The target is the ELMO domain of ELMO domain-containing protein A from Dictyostelium discoideum.

Target sequence: EHDALLMKLWSLTYPGVKLESRVSEQWKQMGFQGTDPCTDFRAMGIWGLDNLIYFAQNYNEKFRKIVNSQIDRKEREYPTATAGIVLTFELYNSIFKMGTPNLNPYNSTTSNTTSNTTSTTNIDDLPFFPLFFSHPHAFEEVYCTTFQILDSTWDDMNGTYMHFQKIMSSVKNLIITAL

Starting minibinder: GYDVSEDMSYEELYETAKEMLKDALEDDDLFDEEDEEAAIELFEAVIKRQKGKEKKLLKKRMKKVKSTKNKKMRKILIVLFLIVVVYILQAALQ

Predicted structure:
Amino acid sequence: EHDALLMKLWSLTYPGVKLESRVSEQWKQMGFQGTDPCTDFRAMGIWGLDNLIYFAQNYNEKFRKIVNSQIDRKEREYPTATAGIVLTFELYNSIFKMGTPNLNPYNSTTSNTTSNTTSTTNIDDLPFFPLFFSHPHAFEEVYCTTFQILDSTWDDMNGTYMHFQKIMSSVKNLIITAL
Amino acid sequence: GYDVSEDMSYEELYETAKEMLKDALEDDDLFDEEDEEAAIELFEAVIKRQKGKEKKLLKKRMKKVKSTKNKKMRKILIVLFLIVVVYILQAALQ
């Protein structure tokens, strides 16, 4: 199953280019850290891969432009696939934490938070995020939007990979402010 | 450009919103300030069709979009709003 999804991601990114094997140095062209992309998904599991595929499939031209632009950046490149995996993690943590005191569907009984005893929830205080609540792929669309902003911000801040966390934090805060 | 009017069917609004979202995300030059104004007209048309707490939240977001002067932030707000509008319209067409 992971192999089929990885092959799909490859073909969306490099149409017509043959991947030598599922374990290959070629994966580094896309910005995976090693020859076996499965090792890059440990923190977020398949969800990181699903988000990359969503971006590559639904905004193919933009996705390929971002991947290919790293060549022009030379020593200032960032590993695209790695950044995409980290972005899933950062948005997941940010999105869930934003919704805790309101009508967020992720505010489950396991959070031990029940707003049923308080009428302090004010509609003027609600973030925009709850409107994504019942829609499939809302997270994936925010992911794609944020990835584009990350790529743009890399140039705006004259980024190098040593600045990765700083730039990711800046982009995350921009999106949180907009939600 | 986009053709947007309050008379548009849900299907016409949906297809237009999807096109706007795709154009906005594919190229920085494809979605200019005129296109942003067209998106605002589309949001107003959708808001008029909403009720209750959801309508209030959409109206609050619209005020934030209209009051935001920073061009980069305003575009981000509009793109996020487009995402919500596409899902609202999709649900209405099911």

All structures and binding effects described here are computed predictions, and none has been measured in a lab.

## Mutant 1: L77W

Leu77, in the binder's fourth helix, rests against the target's Ala178. With tryptophan in its place, the mutant is predicted to bind far more weakly, so the starting sequence remains the working design. The indole also reaches target Leu174 and Thr177, but the binder shifts and loses hydrogen bonds from its Asp28 and Lys64. The ring is probably too bulky for this spot.

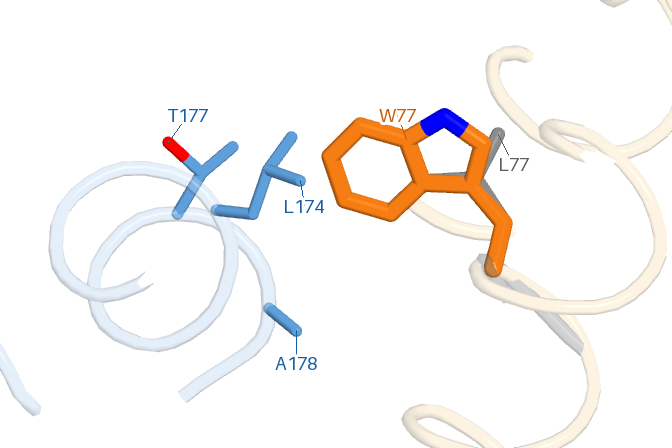
L77W near target Leu174, Thr177 and Ala178, with the old binder laid onto the new pose, the old side chain gray, the new one orange and target residues blue. These views use one predicted model apiece and draw its polar contacts as dashes; the description keeps to bonds found in a majority of the models.

## Mutant 2: L80F

One turn along the same helix, L80F replaces a leucine that touches target Ala178 and Leu179. The substitution is predicted to be helpful and joins the working design. Phe80 keeps those neighbors and adds target Phe132, Val142, Thr145 and Ile175, suggesting that it fills a largely hydrophobic pocket where leucine leaves room.

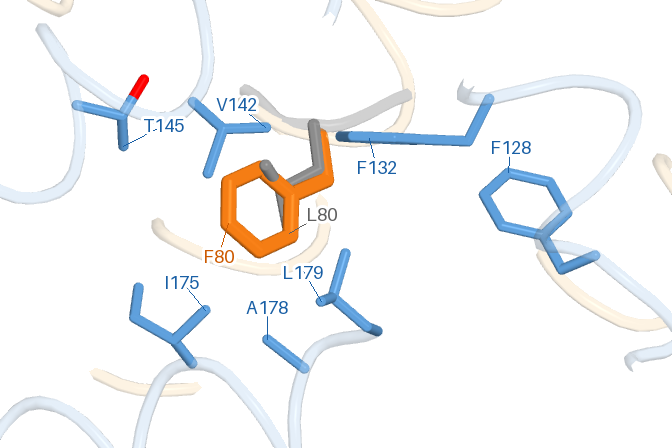
L80F among target Phe132, Val142, Thr145, Ile175, Ala178 and Leu179.

## Mutant 3: R61Y

Arg61, in the binder's third helix, lies against target Phe128 and hydrogen-bonds to the backbone of Ala178. The tyrosine mutant is predicted to bind more tightly and is carried forward. Tyr61 preserves both interactions, while binder Lys60 and Lys64 settle against Phe128. A rigid ring may suit this aromatic surface better than a flexible, charged chain, while still offering a hydrogen bond donor.

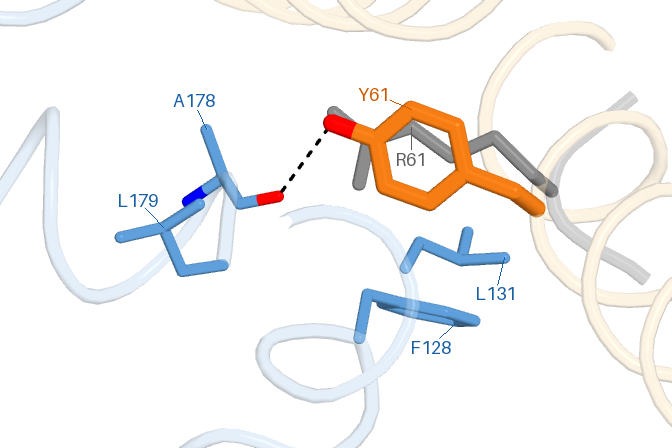
R61Y beside target Phe128, Leu131, Ala178 and Leu179.

## Mutant 4: K64R

K64R keeps the positive charge of a third-helix lysine that touches target Phe128 and hydrogen-bonds to the backbone of Thr177. It is expected to hurt, and Lys64 stays. Arginine adds a bond to the backbone of target Ala178, but binder Lys22, Leu57 and Lys72 lose contacts. Accommodating its broader tip may cost more elsewhere than it gains locally.

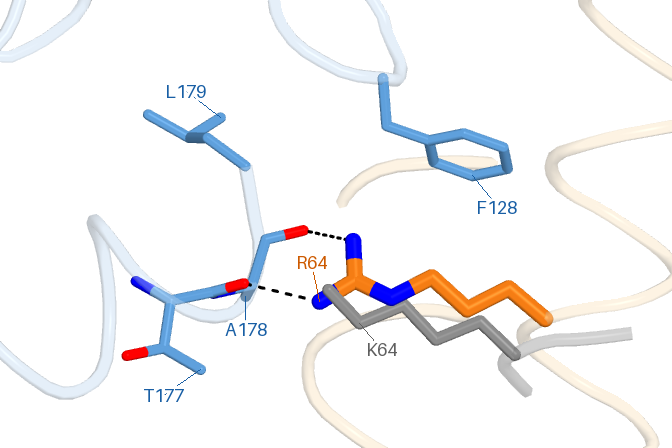
K64R beside target Phe128, Thr177 and Ala178.

## Mutant 5: E26D+V84P

Glu26, in the binder's first helix, touches target Tyr59, hydrogen-bonds to the backbone of Lys62 and sits near the like-charged Glu61. Binder Val84, in the fourth helix, meets target Leu131 and Phe132. E26D+V84P is predicted to bind better and becomes the working design.

Asp26 gives up the packing and hydrogen bond but stays near Glu61. Pro84 keeps valine's partners, and binder Tyr61 now reaches Leu131. Proline may adjust how the helix sits, though this pair alone cannot assign the credit.

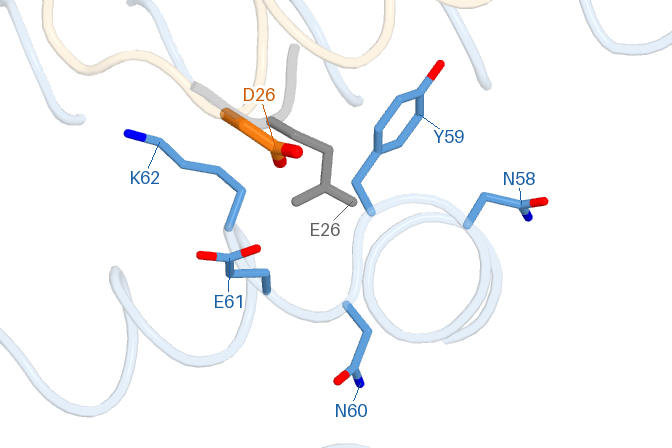
E26D near target Tyr59, Glu61 and Lys62.

## Mutant 6: V79K+P84A

In the binder's fourth helix, Val79 only grazes target Thr145, while Pro84 sits on Leu131 and Phe132. Changing them to lysine and alanine is predicted to be harmless, with no clear gain, so neither is kept. Lys79 lies along Thr145 and hydrogen-bonds to target Gln148, while Ala84 loses Leu131. The effects may cancel, or both may be small.

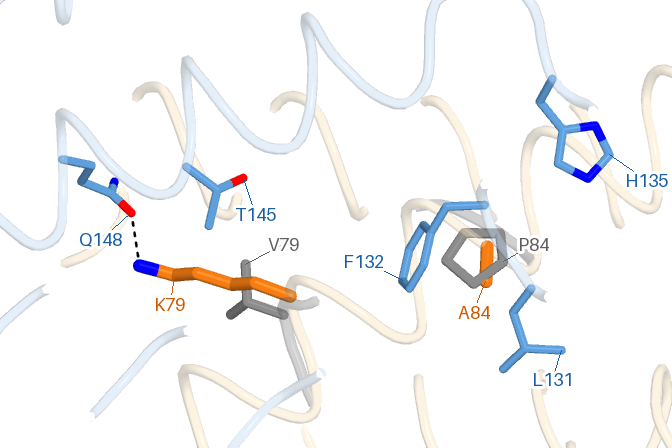
V79K+P84A with target Leu131, Phe132, Thr145 and Gln148.

## Mutant 7: K72E+V79T

This fourth-helix pair reverses the charge of Lys72, which forms a salt bridge with target Asp156, and puts a hydroxyl at position 79, at the edge of target Thr145. The mutant is predicted to bind far worse and is dropped. Glu72 finds no stable partner, and Thr79 remains peripheral. Placing an acid near Asp156 is the likelier cause, although the substitutions are not tested separately.

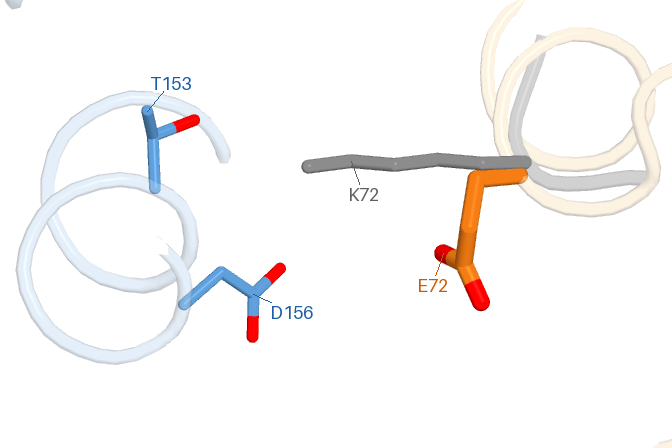
K72E near target Thr153 and Asp156.

## Mutant 8: P84M

P84M puts a long, flexible side chain where the binder's proline meets target Leu131 and Phe132. Predicted binding is about the same, and the working design keeps proline. Met84 holds on to Phe132 and trades Leu131 for target Phe128, so this position appears to accept quite different nonpolar shapes.

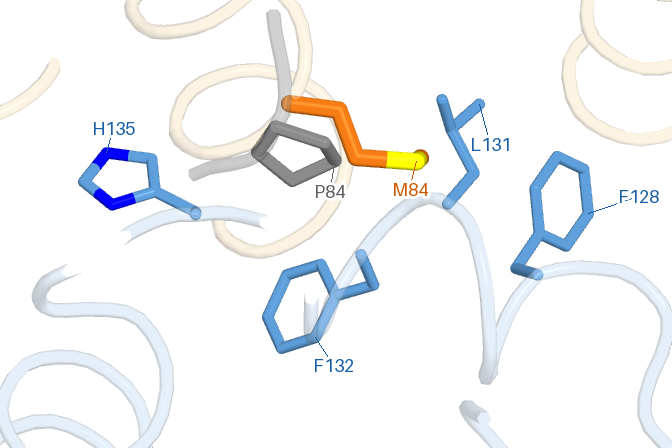
P84M among target Phe128, Leu131, Phe132 and His135.

## Mutant 9: K64L

Binder Lys64 donates a hydrogen bond to the backbone of target Thr177. Swapping it for leucine is predicted to be very harmful, and lysine is retained. The mutant cannot be placed reliably on the target, so its contacts are unknown. Thr177 lies near the end of a target helix, where exposed carbonyls plausibly favor a positively charged donor, which leucine cannot supply.

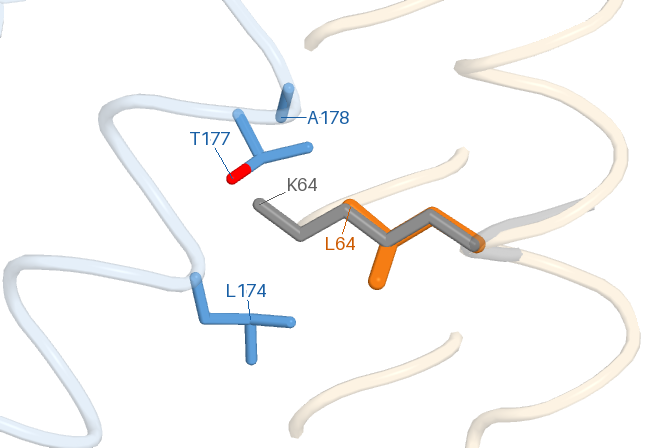
K64L with target Leu174, Thr177 and Ala178, the old binder overlaid on the new pose.

## Mutant 10: D26E

D26E returns glutamate to the binder's first helix, where Asp26 sits near target Glu61. This mutant is predicted to bind slightly more tightly and becomes the working design. The longer chain reaches target Tyr59, Glu61 and Lys62 and recovers the backbone hydrogen bond to Lys62, perhaps just outweighing the charge repulsion. Only V84P now separates this sequence from mutant 3, which points to proline as the source of mutant 5's gain.

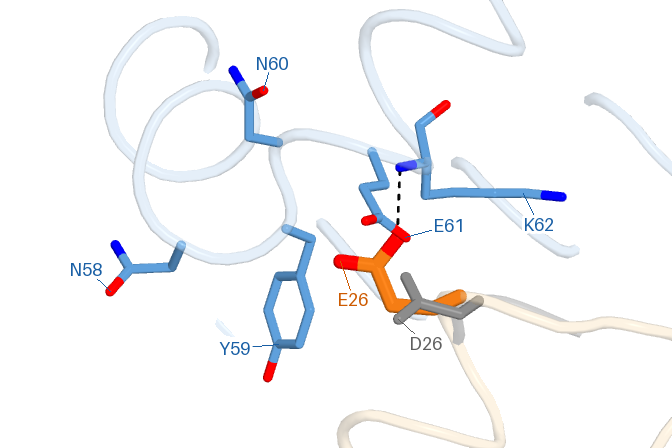
D26E beside target Tyr59, Glu61 and Lys62.

## Mutant 11: L77Q+P84A

Binder Leu77 touches target Ala178, and binder Pro84 touches target Leu131 and Phe132. Substituting glutamine and alanine is expected to hurt, so the pair is set aside. Gln77 still meets Ala178, while Ala84 keeps only Phe132. Either a polar amide against a nonpolar surface or the thinner packing at position 84 could be responsible.

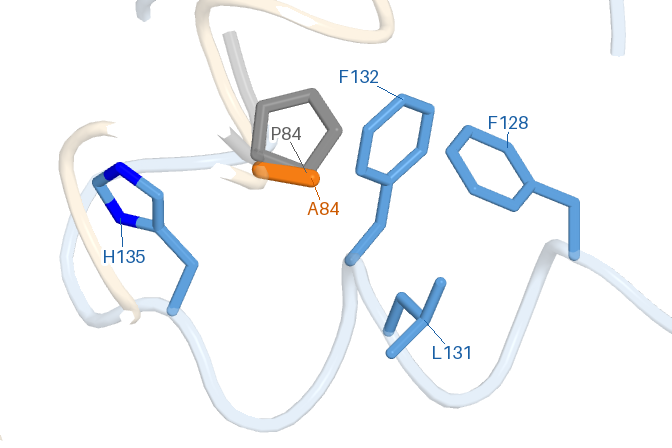
P84A near target Phe128, Leu131, Phe132 and His135.

## Mutant 12: Y61F+M73L

Y61F removes the hydroxyl that links binder Tyr61 to the backbone of target Ala178. M73L shortens a fourth-helix side chain lying across target Leu174 and Thr177. Together they are predicted to be harmful, and neither is adopted. Phe61 retains the ring's packing without the hydrogen bond, and Leu73 only brushes Leu174. Both losses could contribute.

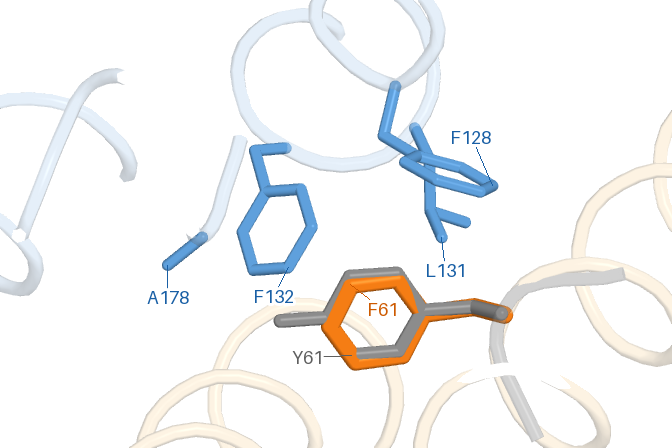
Y61F among target Phe128, Leu131, Phe132 and Ala178.

## Mutant 13: L25M

Leu25, in the binder's first helix, nestles against target Tyr59, Cys144 and Thr145. With methionine there, the design is predicted to bind about as well, and leucine stays. Met25 also reaches target Phe55 and Gln148, but binder Lys22 and Glu26 lose their packing against Tyr59. The contacts seem to be redistributed with little net benefit.

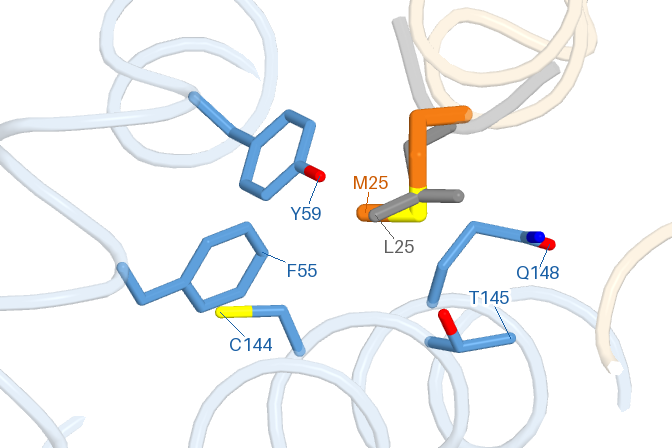
L25M among target Phe55, Tyr59, Cys144, Thr145 and Gln148.

## Mutant 14: L77Q

Here glutamine replaces binder Leu77, next to target Ala178, with Pro84 left in place. The mutant is predicted to bind worse and is not kept. Gln77 still touches Ala178, so the likely cost is partly burying an amide with no hydrogen bond to the target. This substitution could account for mutant 11's result without any contribution from P84A.

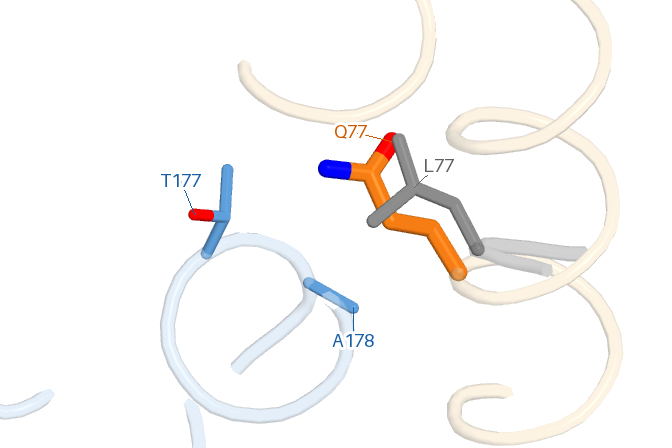
L77Q beside target Thr177 and Ala178.

## Mutant 15: V79K+F80L

Binder Val79 skims target Thr145, while its neighbor Phe80 occupies the pocket lined by target Phe132, Val142, Thr145, Ile149, Ile175 and Ala178. V79K+F80L is expected neither to help nor to hurt, leaving the working design unchanged. Leu80 loses Ile149, Ile175 and Ala178, while Lys79 again lies on Thr145 and bonds to target Gln148. Given mutant 2, lysine may be compensating for a less well filled pocket.

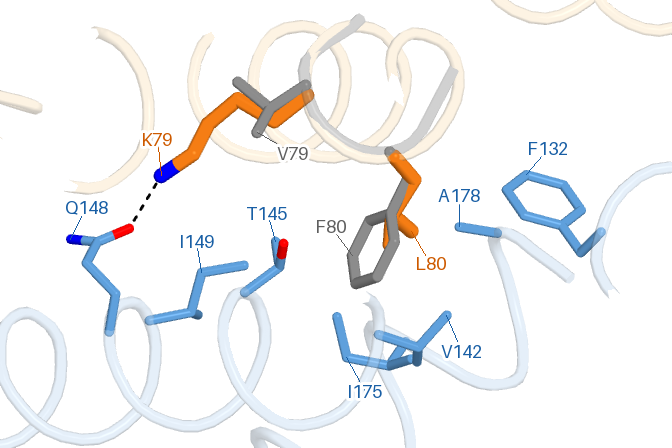
V79K+F80L with target Phe132, Val142, Thr145, Gln148, Ile149, Ile175 and Ala178.

## Mutant 16: L21R

Leu21, in the binder's first helix, makes only glancing contact with target Tyr59, Glu141 and Thr145. Arginine here is predicted to be harmless but no improvement, and it is not carried forward. Arg21 forms a salt bridge with Glu141 and hydrogen-bonds to its backbone and to Thr145. The cost of shedding water, along with packing lost by nearby binder residues, may offset these gains.

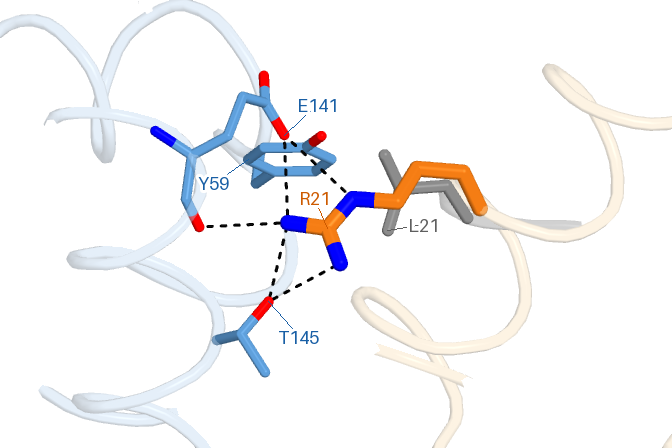
L21R near target Tyr59, Glu141 and Thr145.

## Mutant 17: V85S

Val85, in the binder's fourth helix, has no lasting contact with the target. The serine mutant is predicted to bind much more weakly, so valine remains. Ser85 has no steady partner on the target either, and direct contacts do not explain the result. One possibility is that valine supports the binder's own fold.

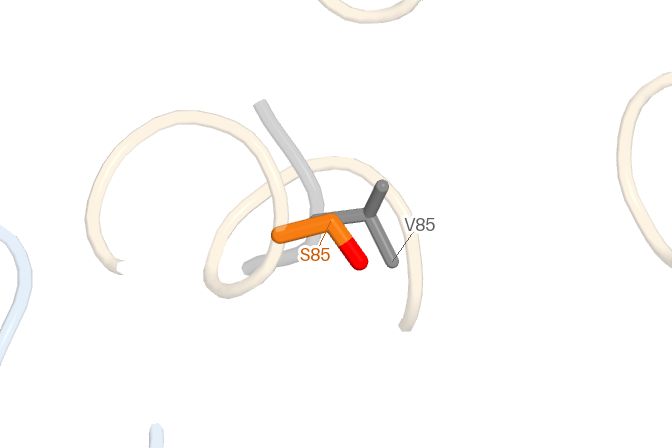
V85S, with no target residue close enough to be drawn.

## Mutant 18: M73N

M73N puts a short, polar side chain where binder Met73 spans target Leu174 and Thr177. It is expected to hurt a great deal and is discarded. No dependable binding geometry emerges, so new contacts cannot be assigned. A need for both length and nonpolar character would fit this result and that of mutant 12.

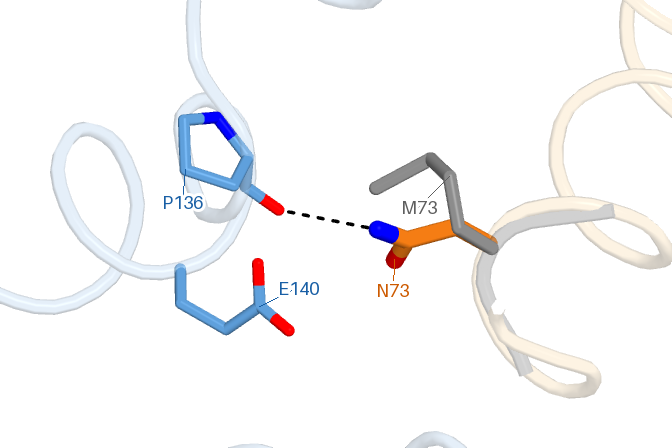
M73N with target Pro136 and Glu140, the old binder overlaid on the new pose.

## Mutant 19: L77I

L77I moves the branch point of the binder side chain facing target Ala178. The mutant is predicted to bind about as tightly, and the working design keeps leucine. Ile77 maintains the same contact. Alongside the tryptophan and glutamine results, this suggests that moderate size and hydrophobicity matter more here than exact shape.

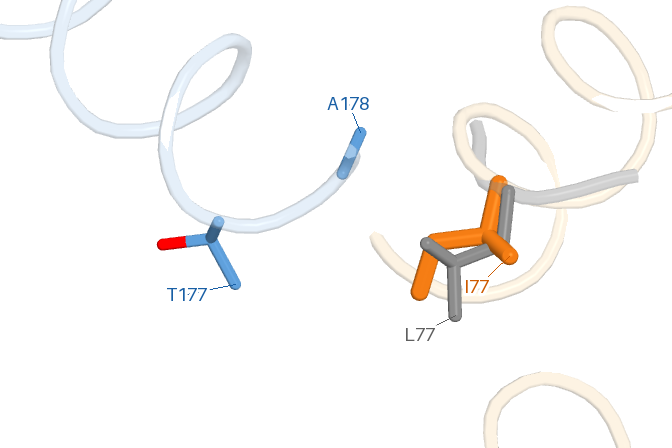
L77I beside target Thr177 and Ala178.

## What this target wants

The best design overall is mutant 10, which carries R61Y+L80F+V84P. It is predicted to bind far better than the starting sequence, and its interface is modelled with confidence.

Final sequence: GYDVSEDMSYEELYETAKEMLKDALEDDDLFDEEDEEAAIELFEAVIKRQKGKEKKLLKKYMKKVKSTKNKKMRKILIVFFLIPVVYILQAALQ

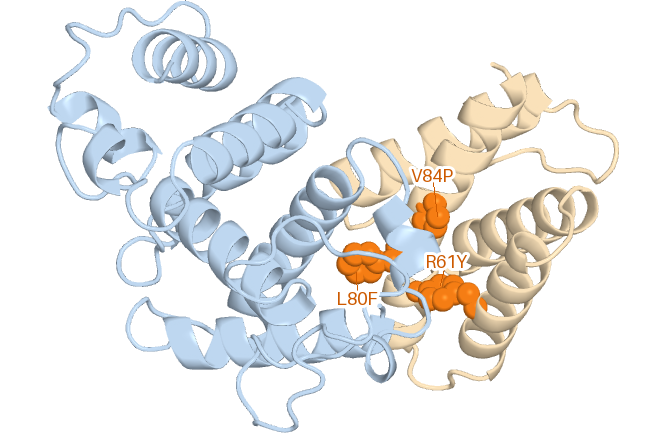
The final complex, with the target pale blue, the binder pale orange and the side chains that differ from the start as orange spheres.

The predictions favor a nonpolar face on the binder's fourth helix, with each side chain sized to its site. That means phenylalanine at 80 for the pocket around target Val142 and Ile175, methionine at 73 across target Leu174 and Thr177, and leucine or isoleucine at 77 against target Ala178. At 84, beside target Phe132, proline is favored over valine, and methionine does about as well as proline.

Around this core, the favored polar residues are binder Tyr61 and Lys64, which bond to the backbone of target Ala178 and Thr177, and probably binder Lys72, opposite target Asp156. The first helix is more forgiving, accepting arginine at 21 and methionine at 25, with a slight preference for glutamate over aspartate at 26.

The predictions argue against a bulky ring at 77, against the polar replacements tried at 73, 77 and 85, and against exchanging Lys64 for leucine or even arginine. An acid at 72 and loss of the Tyr61 hydroxyl also look risky, though each is seen only in a pair. Extra contacts alone are a poor guide, because a side chain that gains partners often costs its neighbors theirs.